# Exploring a minibinder against a Flavobacterium DUF4760 protein

The target is a DUF4760 domain-containing protein from Flavobacterium.

Target sequence: MFSNVSWSSYLTIVAFFVLAWYTYLIFRYYRKNVQDLFKNKIKYPYRKEEFSSGPFSEFKESFSTLEDAEELYNKILTVFTESDTGGLSKAAFKNYIRFILLEYTFVKQSAIRGKINTLAVLESAKYPELLLTSAEMDTLWEEEN

Starting binder: SEEEKEEALELLDRIAENFLESMVNIRIALNRAGREAGSEEEREAVRRAKEAANVAVPPFLPIFFFLRPAVLQ

Structure prediction before any mutation:
Amino acid sequence: MFSNVSWSSYLTIVAFFVLAWYTYLIFRYYRKNVQDLFKNKIKYPYRKEEFSSGPFSEFKESFSTLEDAEELYNKILTVFTESDTGGLSKAAFKNYIRFILLEYTFVKQSAIRGKINTLAVLESAKYPELLLTSAEMDTLWEEEN
Amino acid sequence: SEEEKEEALELLDRIAENFLESMVNIRIALNRAGREAGSEEEREAVRRAKEAANVAVPPFLPIFFFLRPAVLQ
């Protein structure tokens, strides 16, 4: 069937699946948001099992800032997994992290920022292609570099 | 065609980099609009736009998951 596949035919098939997948996810995310009004938060088993005591419990920040910090950490872990699985370049990976960090202004301005940096650098050790230094991670918080 | 594989991989990497850079710029612009919003309606519109942007990025990466391995083969 595809023994003599041209790039044109392959790209057409992939583009179709990509569009269908993206459309499906958009509709699913809208329905998920509505369904979340009827159900509790989705569990984060990886975080709960590995960080049951909360990695930020040592800080005297507000409950909302601590909750945001935990959410941010879980998103960072997901970004590492997705970037590694998808084969993203380090530049793309760093922009993905920047995109996520820009949402968490209160964490950026808190004492927790340093802990987030430390945890992200530690996690990067698992992914040689995505290895971060503390300086690199800290610069990703800023809107302009 | 090793040259063609290398060129295709570079194109895919550049597309992913450009998409994520655009999303960062959009988030920065939305943050500025939120700081400059003069009404609750404007702040709500900014919040909805930020939520939409947060939803859009994760679906893009599965596209990359399908294309990149295919090029490597």

Every structure and outcome here is computed rather than measured: a likely prediction, but an unverified one.

## R27M+F65K

The binder's Arg27, in its first helix, lies against target Phe99, Leu102 and Glu103 and hydrogen-bonds to the Phe99 backbone. Its Phe65, in the second helix, rests on target Thr85 and Gly86. Does R27M+F65K improve predicted binding?

It appears so, and this candidate becomes the incumbent, the design to beat. Both new residues keep their neighbours, though the hydrogen bond goes and the binder shifts. Methionine may suit the greasy Phe99 and Leu102 better than a charged group does, but either substitution could be responsible.

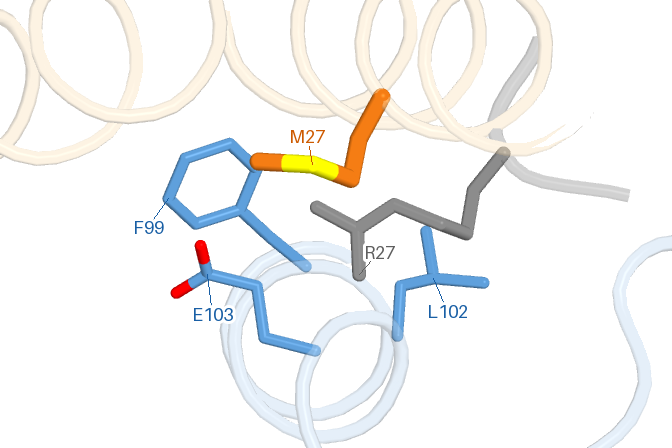
R27M beside target Phe99, Leu102 and Glu103, with the old side chain gray, the new one orange and target residues blue. Here and below, any dashes link polar atoms that lie close in one sampled model; some don't hold up in repeat predictions, and the text doesn't count them.

## L11V+L20F

In the first helix, Leu11 only grazes target Ser9, while Leu20 sits against target Ala92, Asn95 and Tyr96. Would one expect L11V+L20F to bind less well than the incumbent?

No, better binding is expected, and both substitutions carry forward. Val11 remains peripheral, while Phe20 additionally reaches target Leu88. The binder resettles, and its Phe64 and Arg68 engage target Gly86 to Leu88. The ring may fill space better, though its contribution is not isolated.

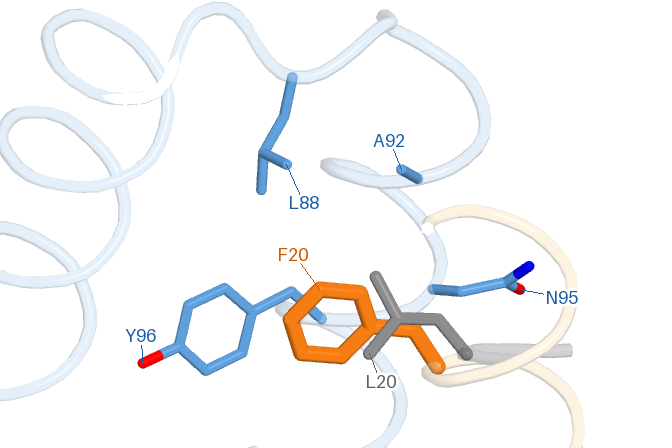
L20F among target Leu88, Ala92, Asn95 and Tyr96.

## E21Q+P59T

The binder's Glu21 brushes target Asn95, and its Pro59 brushes target Trp21 and Tyr22. Which way does predicted binding move with E21Q+P59T?

Upward, making this the new incumbent. Gln21 hydrogen-bonds to target Arg98, while Thr59 just skims Tyr22. The new bond could help, as could giving the second helix a backbone NH that proline lacks.

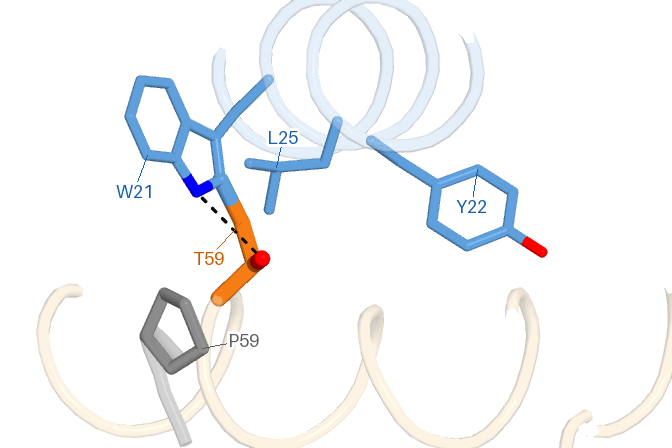
P59T near target Trp21, Tyr22 and Leu25.

## N54H+F64Y

In the second helix, Asn54 touches target Phe99 and hydrogen-bonds to Glu103, while Phe64 lies on target Gly86 and Leu88. Does the model favour or disfavour complex formation with N54H+F64Y?

Neither, so the incumbent stays. His54 preserves both interactions, and Tyr64 keeps Leu88 but leaves Gly86. Each replacement seems able to do most of the old job.

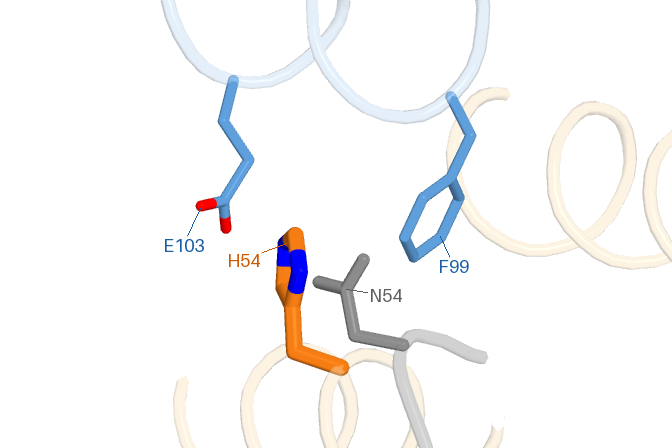
N54H beside target Phe99 and Glu103.

## I28K+N54H

The binder's Ile28 rests on target Leu102 and Glu143, and Asn54 again starts out bonded to Glu103. What is I28K+N54H predicted to do to the interaction?

It loosens it, and the pair is dropped. Lys28 adds a hydrogen bond to the Glu143 backbone, but His54 loses its bond to Glu103, and binder Gln21 releases Arg98. Since histidine was tolerated before, suspicion falls on lysine, perhaps a poorer cover for the hydrophobic Leu102.

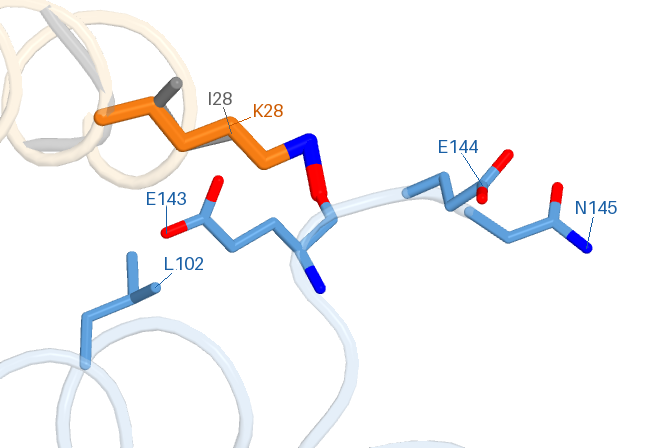
I28K near target Leu102, Glu143, Glu144 and Asn145, with the old binder laid onto the new pose.

## E7A+S22G

In the first helix, Glu7 grazes target Asn4, and Ser22 has no lasting partner. Is the binder predicted to improve with E7A+S22G?

It appears not; little changes, and the incumbent stands. Ala7 skims target Ser8 and Gly22 stays clear, so there was probably little to gain or lose.

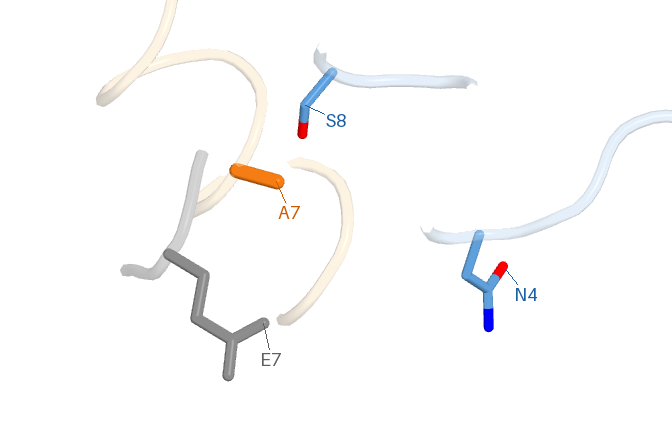
E7A near target Asn4 and Ser8.

## M27T+E51W

The binder's Met27 spans target Phe99, Leu102 and Glu103, while its Glu51 makes no steady contact. Should M27T+E51W be expected to weaken binding?

No, comparable binding is expected, and neither is kept. The shorter Thr27 holds only Leu102, and binder Asn54 loses its partners. However, Trp51 finds target Tyr29, and binder Lys50 forms a salt bridge with Glu103. Gains may offset losses.

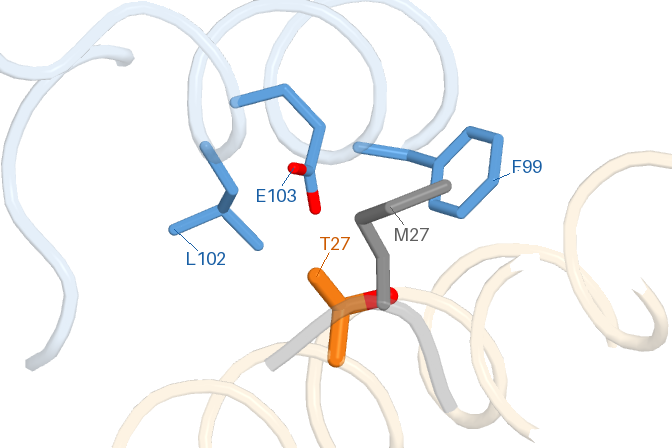
M27T beside target Phe99, Leu102 and Glu103.

## F20L+M27R

These substitutions restore starting residues, replacing the binder's Phe20, which reaches target Leu88, and Met27, which covers Phe99 and Leu102. Where does computed binding go with F20L+M27R?

Downward, so the incumbent remains. Leu20 loses Leu88, while Arg27 bonds to the Phe99 backbone and forms a salt bridge with Glu103. Those polar gains may not repay the cost of stripping water from arginine, though lost packing could also matter.

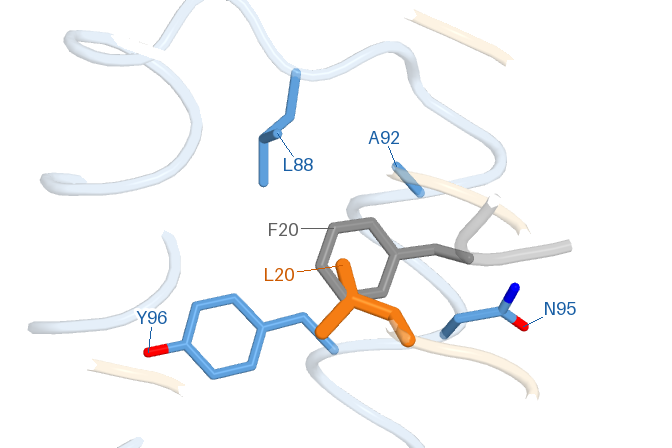
F20L among target Leu88, Ala92, Asn95 and Tyr96.

## F20L+E51D

The binder's Phe20 again gives up its place against target Leu88, Ala92, Asn95 and Tyr96, now alongside a change at the unengaged Glu51. Is the modelled complex favoured or disfavoured by F20L+E51D?

Neither, and the incumbent is retained. Leu20 again misses Leu88, and Asp51 finds no partner. The ring therefore looks dispensable, which points to Arg27, alone or with Leu20, as the previous candidate's problem.

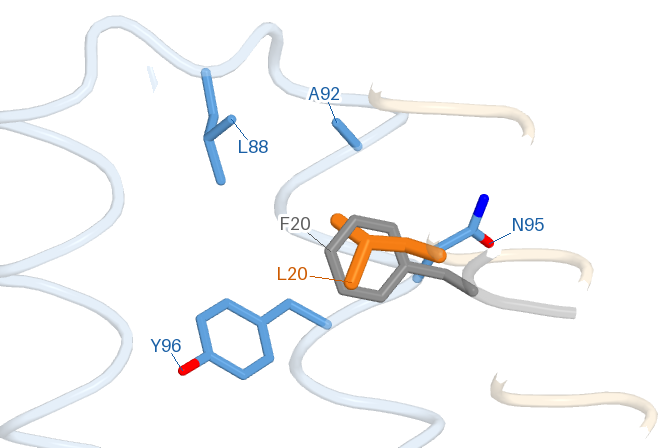
F20L with target Leu88, Ala92, Asn95 and Tyr96.

## Q21E+A29G

The binder's Gln21 hydrogen-bonds to target Arg98, while its Ala29 has no regular contact. How does Q21E+A29G affect the predicted interaction?

It holds about level, leaving the incumbent in place. Despite its complementary charge, Glu21 loses Arg98 and merely brushes Asn95, and Gly29 stays uninvolved. The bond seems to matter little, hinting that P59T contributed to the earlier gain.

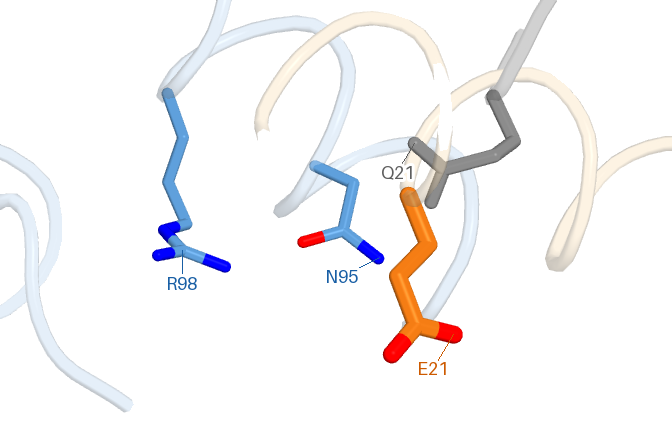
Q21E near target Asn95 and Arg98.

## E51L+N54D

The binder's Glu51 is unengaged, whereas its Asn54 meets target Phe99 and Glu103. Does E51L+N54D make a better binder in the model?

It appears not; predicted binding is about the same, and both are set aside. Leu51 finds no partner, and Asp54 trades the old contacts for a negative charge near Glu103. Repulsion might be anticipated, and the contacts do not explain why it is tolerated.

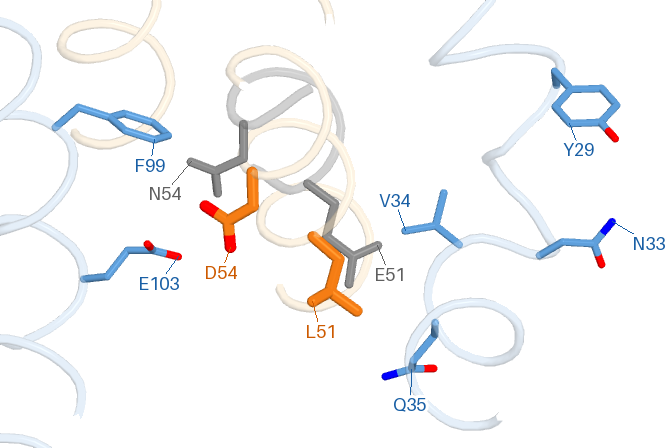
E51L+N54D with target Tyr29, Asn33, Val34, Gln35, Phe99 and Glu103.

## A56L+L67E

Neither Ala56 nor Leu67, both in the second helix, steadily touches the target. Is A56L+L67E predicted to bind less well than the incumbent?

Yes, far weaker binding is predicted, and the candidate is discarded. The binder shifts, with Leu56 grazing target Thr23 and Glu67 making no stable contact. So little contact cannot account for the drop. Added bulk or charge may disturb how the helix sits.

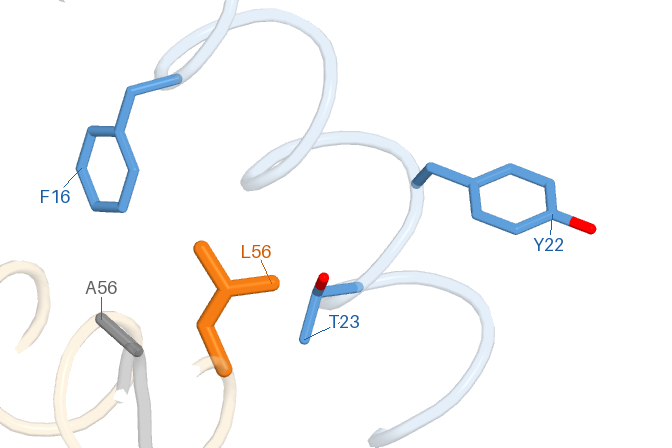
A56L near target Phe16, Tyr22 and Thr23.

## M27N+I63Y

The binder's Met27 covers target Phe99, Leu102 and Glu103, and its Ile63 leans on target Val18. In which direction does M27N+I63Y take predicted binding?

Downward, and the incumbent stays. Asn27 hydrogen-bonds to Glu103 and the Phe99 backbone, while Tyr63 loses Val18 as the binder moves. As with arginine, polar bonds at position 27 bring no evident reward, although the lost hydrophobic contact could equally be to blame.

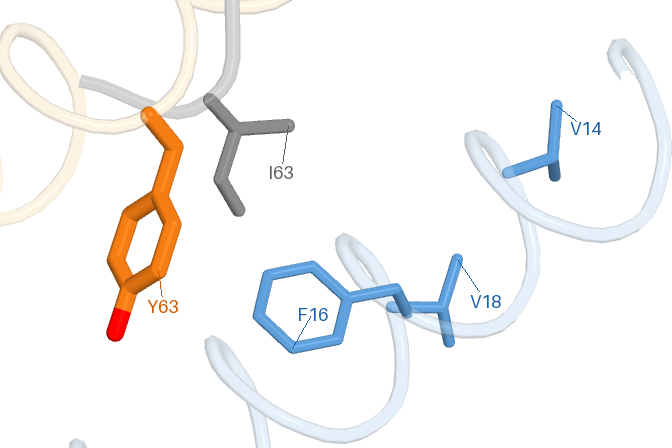
I63Y near target Val14, Phe16 and Val18.

## V11T+A70G

The binder's Val11 lightly touches target Leu11, and its Ala70 has no persistent partner. Does V11T+A70G favour or disfavour the computed complex?

Neither, so nothing carries forward. Thr11 settles against target Ser8 and hydrogen-bonds to it, while Gly70 stays free. A bond at the fringe probably gains little over bonding to water.

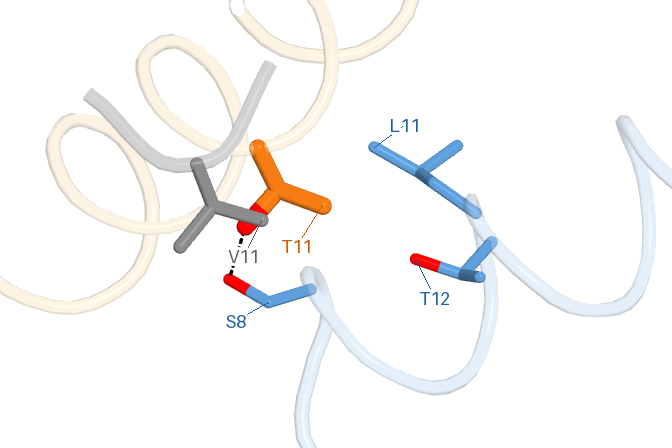
V11T beside target Ser8, Leu11 and Thr12.

## I63G+K65L

In the second helix, Ile63 contacts target Val18, and Lys65 lies across target Thr85 and Gly86. What should I63G+K65L do to the interaction?

It is predicted to loosen it, and the incumbent remains. Gly63 loses Val18 and only skims Tyr22, while Leu65 keeps just Gly86. The binder shifts, and its Glu17 and Gln21 lose hydrogen bonds. Reduced packing, or a helix made floppier by glycine, could explain this.

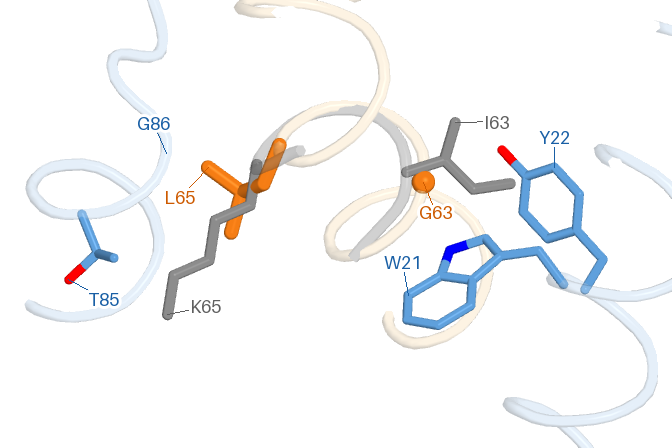
I63G+K65L near target Trp21, Tyr22, Thr85 and Gly86, with the old binder laid onto the new pose.

## L12F+E51L

The binder's Leu12 nestles against target Leu11, while its Glu51 is free of steady contacts. Is predicted binding improved by L12F+E51L?

It appears not; computed binding worsens, and the pair is dropped. The binder moves, and neither new residue holds the target. Because Leu51 was tolerated earlier, Phe12 is the likelier cause, its ring perhaps too bulky to sit where leucine did.

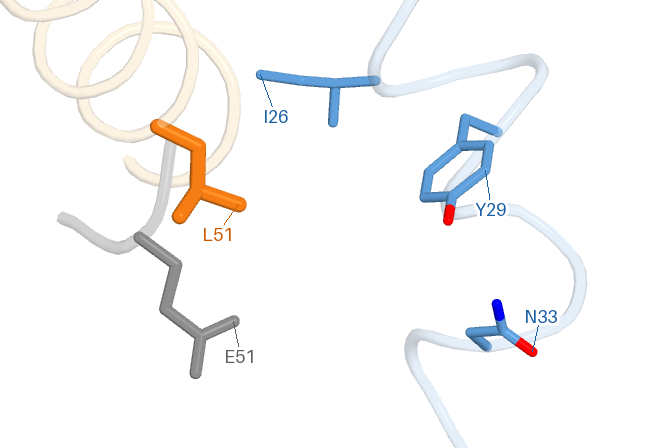
E51L near target Ile26, Tyr29 and Asn33.

## A16L+K65Y

The binder's Ala16 grazes target Leu88 and Ala92, and its Lys65 rests on target Thr85 and Gly86. Would one expect A16L+K65Y to bind less well?

Yes, weaker binding is predicted, so the incumbent stands. Leu16 presses on Leu88, while Tyr65 leaves Thr85, reaches Leu88 and hydrogen-bonds to the Glu82 backbone. Meanwhile, binder Leu61 loses Glu82 and Phe64 loses Leu88. The larger residues may simply displace useful neighbours.

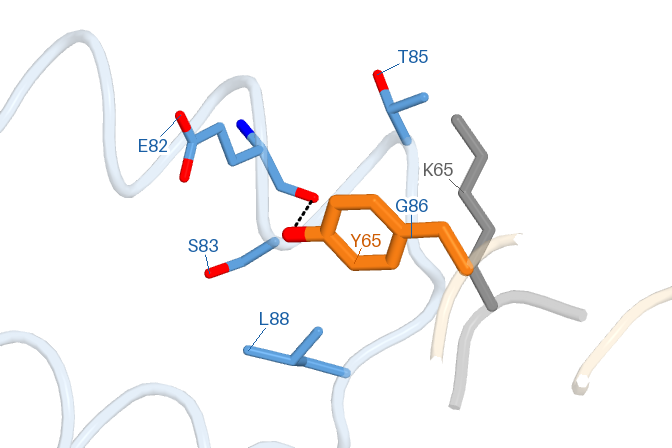
K65Y among target Glu82, Ser83, Thr85, Gly86 and Leu88.

## F20Y+N31Q

The binder's Phe20 sits among target Leu88, Ala92, Asn95 and Tyr96, and its Asn31 hydrogen-bonds to the target's Leu102 backbone. Which way does modelled binding move with F20Y+N31Q?

It stays about flat, and the incumbent is kept. Tyr20 and Gln31 reproduce the old interactions. Elsewhere some packing on Phe99 and Tyr96 lapses, while binder Thr59 bonds to target Tyr22. Both sites seem to accept close chemical relatives.

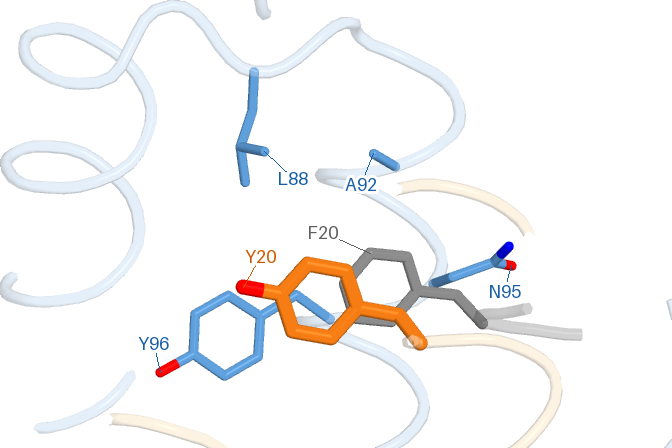
F20Y among target Leu88, Ala92, Asn95 and Tyr96.

## The best design and what the target wants

The best design carries L11V+L20F+E21Q+R27M+P59T+F65K. It is predicted to bind far better than the starting binder, with a confidently modelled interface.

Final binder: SEEEKEEALEVLDRIAENFFQSMVNIMIALNRAGREAGSEEEREAVRRAKEAANVAVPTFLPIFKFLRPAVLQ

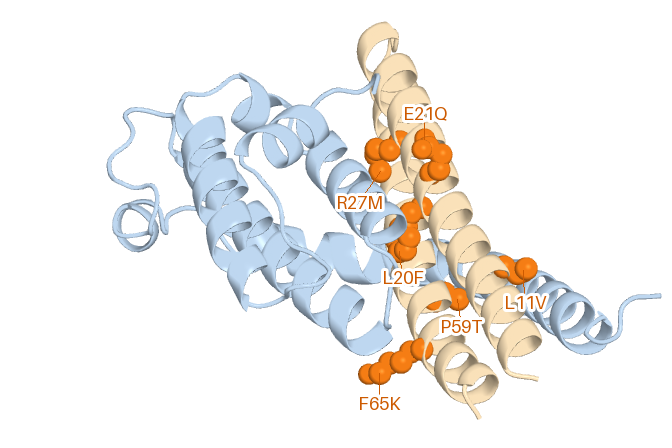
The whole final complex, with the target pale blue, the binder pale orange and side chains that differ from the start as orange spheres.

The predictions favour hydrophobic cover for the target helix bearing Ala92, Tyr96, Phe99 and Leu102, supplied by binder Phe20, Met23, Val24, Met27, Ile28 and Val57. Position 20 accepts leucine, phenylalanine or tyrosine. Methionine suits position 27, and threonine passed when contacts were gained elsewhere.

Binder Leu61, Phe64, Lys65 and Arg68 hold the target's Glu82 to Leu88 region, where the predictions support an aromatic at 64 and lysine at 65. They also favour keeping binder Leu12 against target Leu11, and Ile63 against Val18. Among polar contacts, an amide at binder position 31 bonds to the Leu102 backbone and Arg35 pairs with Glu143, while positions 11, 21, 51 and 54 look forgiving.

Because substitutions came in pairs, the warnings are inferences. The predictions discourage arginine or asparagine at binder position 27, lysine at 28, a ring at 12, glycine or tyrosine at 63, crowding around target Leu88 and, most strongly, A56L+L67E. On this target, they favour preserving well-fitted packing over adding hydrogen bonds.